# Fitting a minibinder to a bacterial GNAT acetyltransferase

At the end of a helix in this bacterial GNAT family N-acetyltransferase sits a histidine, its ring suited to both packing and hydrogen bonding. The starting design, a 79-residue minibinder, gathered aromatic and charged side chains around it.

Target sequence: MSLNLRLAQRQDIPQLIAVERSAAQLFRQQPELRFIAEGGVMSPRQHVDFIEQQQEWVMASPTEQIAGFIAVQPFAHSWHIAELSVAADWQRQGVGKRLIEEIARLALRQGIQRLTLTTFVQVAWNAPYYQRLGFRTIPVARLDAYLQHLLAQEVEHGFAANSRCAMEFTLS

Starting binder: SEEARRALERFREKFRDIVRGGSVSLDELAEEVKVLIRLHAEDPSNEEVNEALSEVFRYFRDGGPAGERFNEEFGRYKV

That histidine was target H157. Nearby, the binder's second and third helices met the target stretch from E32 to G39, while its C-terminal tail reached toward target E20, Y130 and R164. All structures and binding changes described here were computed, with nothing measured at the bench. Each trial made two replacements in the binder and was compared with the running best.

## Around the histidine and along the third helix

In trial 1, K34Y/R76L, predicted affinity fell sharply. Binder K34 had rested against target H157, and binder R76 had hydrogen-bonded to target Q153. The variant could not be placed reliably, leaving its contacts unknown.

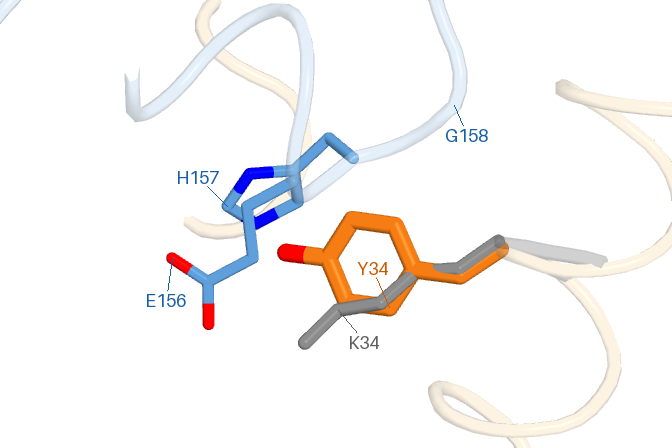
Binder K34Y beside target E156, H157 and G158, with the old side chain gray, the new one orange and target residues blue. Dashes in these pictures mark polar contacts in a single prediction; the text goes by what most predictions agree on, which may be fewer bonds.

Trial 2, F57K/R61T, was predicted to weaken binding greatly. Binder F57 had covered target F35, E38 and G39, with binder R61 also touching that glycine. No dependable pose emerged, but lysine would plausibly cover this patch less well than a flat ring.

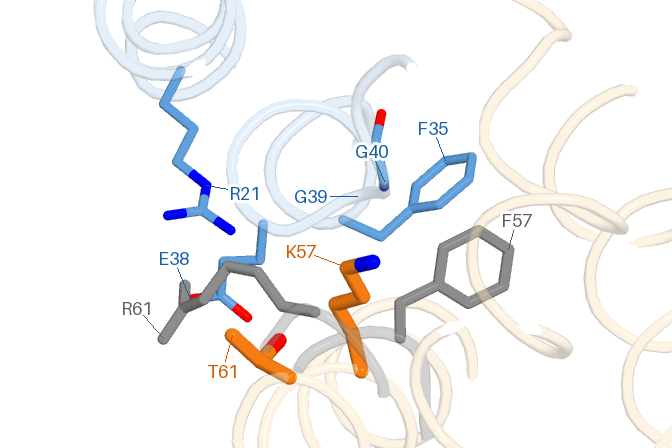
Binder F57K/R61T with target R21, F35, E38, G39 and G40.

## The tail and the second helix

K34T/V79H, in trial 3, left predicted affinity about unchanged. Binder T34 still touched target H157. Binder V79 had contacted target L117, N126 and Y130, whereas the new histidine lay against target I81, A82 and E83 and bonded through its backbone to target T119 and R164. Gains and losses may have balanced, and the starting design was kept.

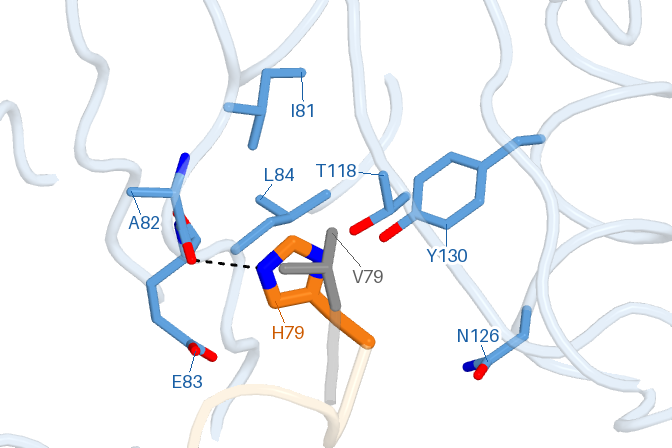
Binder V79H among target I81, A82, E83, N126 and Y130.

Trial 4 introduced S54D/V79Y, and predicted affinity decreased steeply. Binder S54 had hydrogen-bonded to target R34. Aspartate might have been repelled by nearby target E38, or tyrosine might have crowded the tail's tip, but the pose was too uncertain to tell.

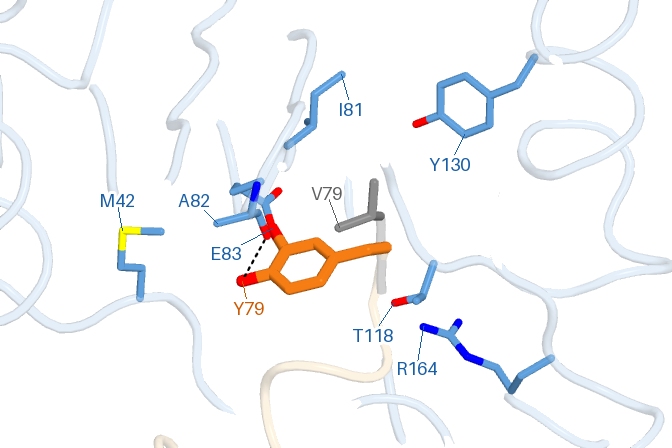
Binder V79Y near target I81, E83, Y130 and R164.

Trial 5, I37V/Y77W, was predicted to be damaging. The shorter binder V37 still reached target G158 but lost target F159. Binder W77 kept the tyrosine's packing partners without its hydrogen bond to target H157. Either loss could have contributed.

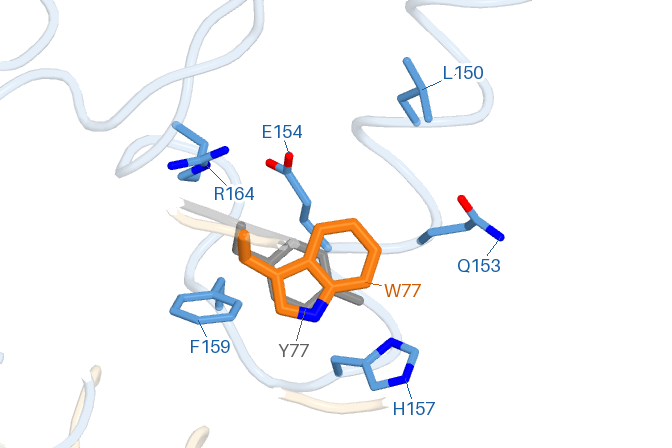
Binder Y77W with target E154, H157, F159 and R164.

With I37M/E73D in trial 6, predicted affinity rose. Binder M37 retained target G158 and F159 and also reached target F35, suggesting that flexible, nonpolar methionine could bridge the phenylalanines. Binder D73 stayed against target H157, now hydrogen-bonding through its backbone instead of its side chain. Their separate contributions were unresolved, and both passed into the new running best.

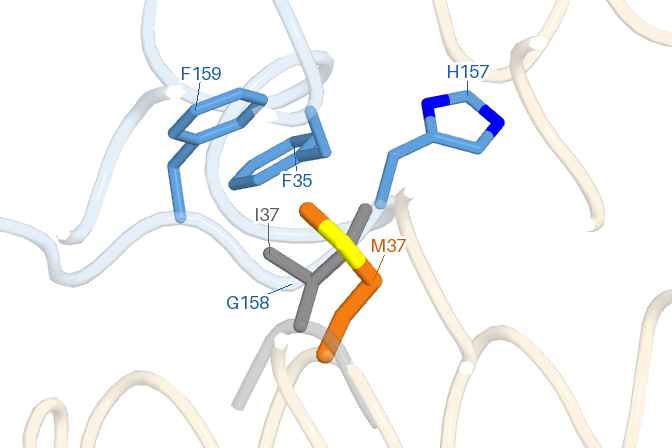
Binder I37M beside target F35, H157, G158 and F159.

Trial 7, H40Y/V79K, was predicted to weaken binding. Binder Y40 added contacts with target P31 and R34, but the salt bridge from binder E51 to that arginine disappeared. Binder K79 gave up valine's packing against target L117 and Y130 and brought positive charge near target R164, probably an unfavorable pairing.

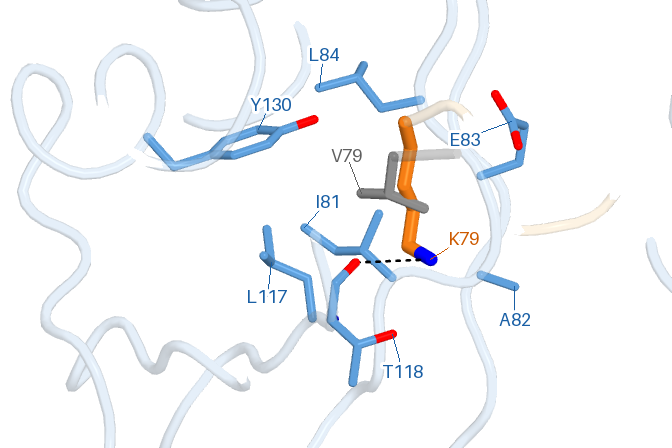
Binder V79K among target I81, A82, E83, L117 and Y130.

## The third and fourth helices

Trial 8 combined F57L/E72Y, and predicted affinity fell a long way. Binder L57 still touched target F35 and G39 and added target I36 and F159, while position 72 had no stable partner before or after. However, the binder shifted, losing the salt bridges from its E51 and R58 to target R34 and E38. The extra packing apparently could not compensate.

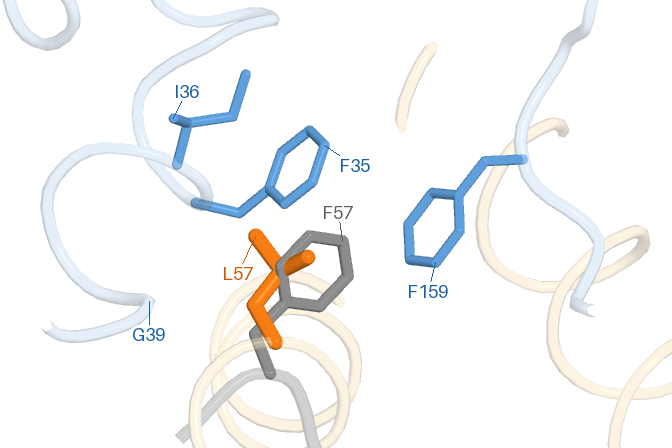
Binder F57L with target F35, I36, G39 and F159.

For E72S/D73E, trial 9, predicted affinity decreased. Binder S72 made no lasting contact, and the restored E73 met target H157 much as aspartate had. Binder R61 came near the like-charged target R28, but contacts at the replaced positions did not explain the result.

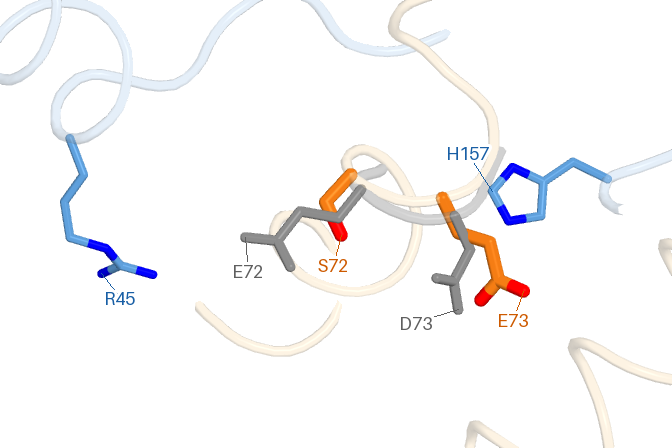
Binder E72S/D73E near target R45 and H157.

F57Y/V79I was predicted to be damaging in trial 10. Binder Y57 kept the ring's contacts and added target E38. Binder I79 preserved the backbone hydrogen bonds but leaned on target I81 and E83 instead of L117 and Y130. Either position may have had little room for a larger side chain.

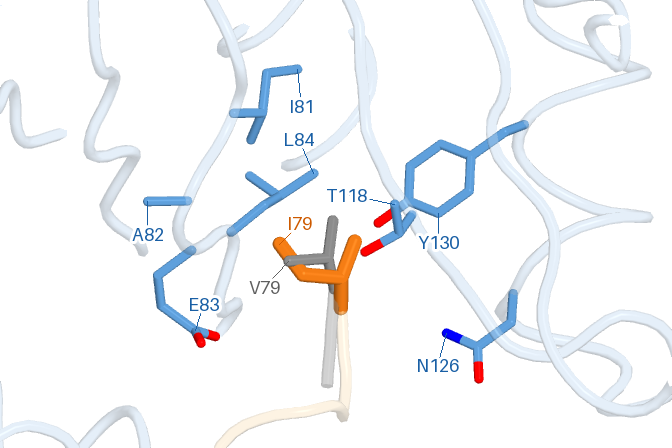
Binder V79I among target I81, E83, N126 and Y130.

Trial 11, E47K/D73W, brought a large decrease in predicted affinity. Binder E47 had formed a salt bridge with target R34; lysine could not, and the bridge from binder E51 vanished too. Binder W73 kept its backbone bond to target H157, but neither it nor binder F74 now packed against that residue. Both sites may have contributed.

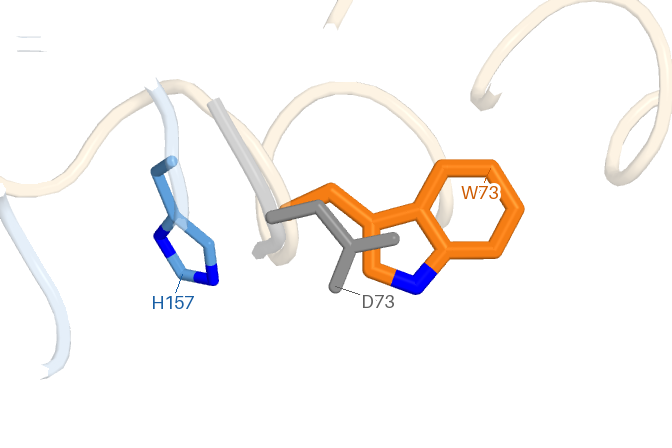
Binder D73W beside target H157.

In trial 12, F57H/R76L was predicted to be severely damaging. Binder F57 had lain on target F35 and G39, whereas binder R76 had only grazed the target. That suggests the smaller, more polar ring was costly, although no trustworthy pose was available and R76L was never tried alone.

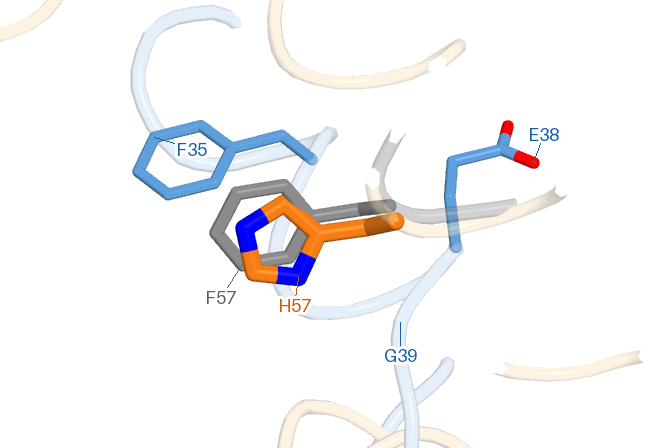
Binder F57H with target F35, E38 and G39.

Trial 13 made E72Y/D73R, and predicted affinity fell sharply. Binder Y72 found no consistent partner. Binder R73 kept the backbone bond to target H157 but lost its packing there, as did binder F74, and binder V79 left target L117 and Y130. Together with the tryptophan variant, this suggested that bulk at position 73 disturbed its neighbors.

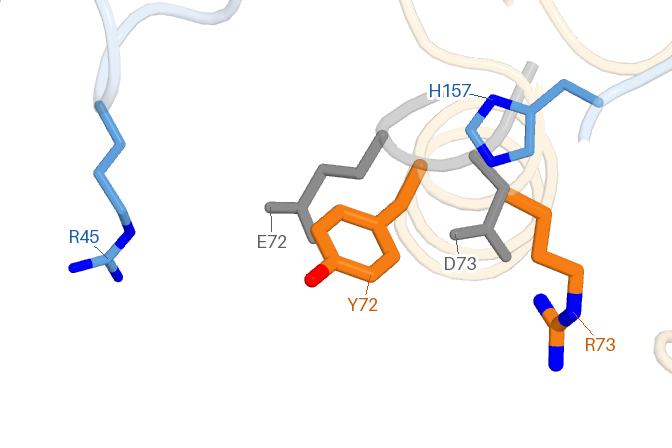
Binder E72Y/D73R near target R45 and H157.

## The rim and the tail's lysine

With H40T/E72H in trial 14, predicted affinity increased. Binder T40 still touched target E32, though without histidine's hydrogen bond to its backbone or contact with target F35. Binder H72 only brushed target Q46. Elsewhere, binder K34 gained contacts with target E156 and G158, and binder S54 with target E38. The helices may have settled more closely, but neither replacement could be credited alone. Both joined the running best.

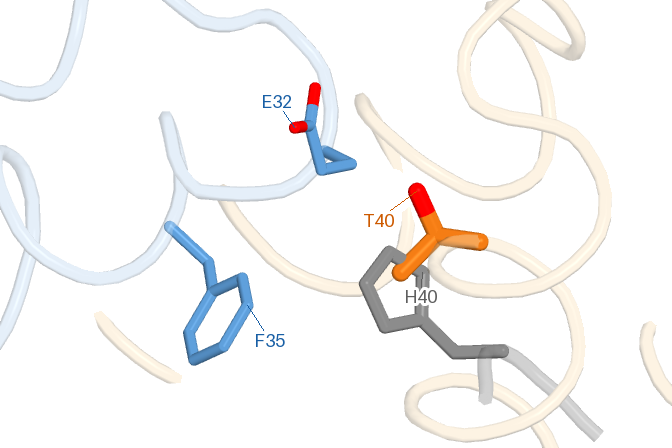
Binder H40T beside target E32 and F35.

Trial 15, F74L/K78A, was predicted to weaken binding drastically. Binder F74 had pressed against target H157, while binder K78 had lain along target F27 and I36 and formed a salt bridge with target E20. Alanine offers neither lysine's reach nor its charge, a plausible cost, though the variant's placement was uncertain.

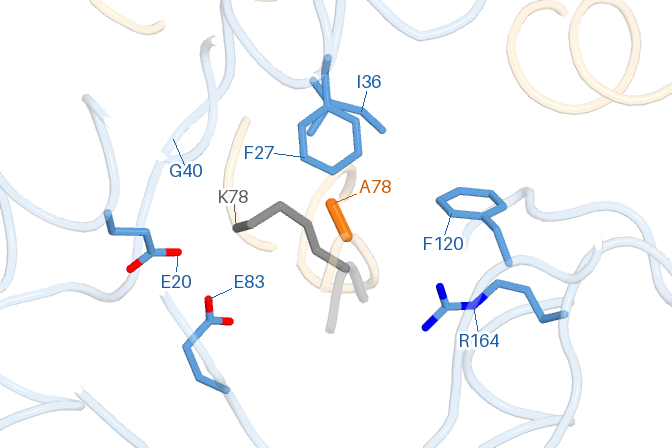
Binder K78A with target E20, F27, I36 and R164.

For D73G/K78A, trial 16, predicted affinity decreased greatly. The binder adopted a different pose: its G73 bonded to target A82 and R164 instead of H157, and its A78 touched target L84. Losing the lysine anchor may have released the tail, and glycine may also have loosened the fourth helix.

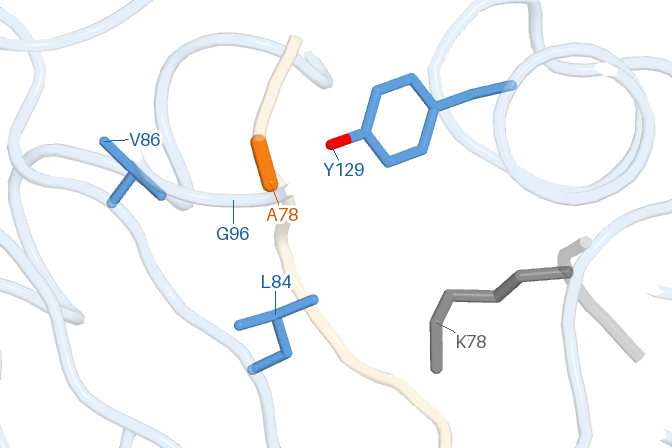
Binder K78A with target L84, V86, G96 and Y129.

## The whole interface

The best design came from trial 14 and carried I37M/H40T/E72H/E73D. Its modelled interface was confident, and its predicted affinity was far above that of the start.

Final binder: SEEARRALERFREKFRDIVRGGSVSLDELAEEVKVLMRLTAEDPSNEEVNEALSEVFRYFRDGGPAGERFNHDFGRYKV

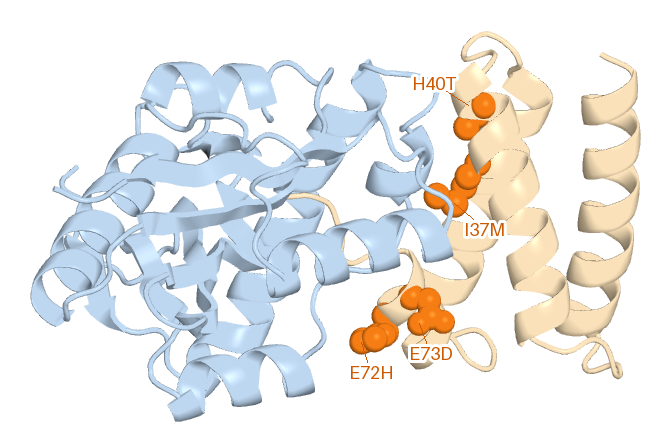
The final complex, with the target pale blue, the binder pale orange and side chains that differ from the start as orange spheres.

The predictions favored nonpolar packing around target F35, flanked by complementary charges. On the binder, that meant methionine at 37 to span target F35 and F159, phenylalanine at 57, glutamates at 47 and 51 facing target R34, and arginines at 58 and 61 facing target E38. At the rim, binder T40 and H72 were favored as a pair.

Around target H157, the preferred binder had a compact aspartate at 73, an aromatic F74, and Y77 for both packing and hydrogen bonding. Its tail ended with a long, positive K78 reaching target E20 and a small V79 against target L117 and Y130, although histidine at 79 was predicted to be tolerated alongside K34T.

Because replacements came in pairs, these preferences remain inferences. With that caution, the predictions argued against replacing binder F57, putting bulky residues at 73, shortening K78 to alanine, or bringing positive side chains close to target R34 or R164.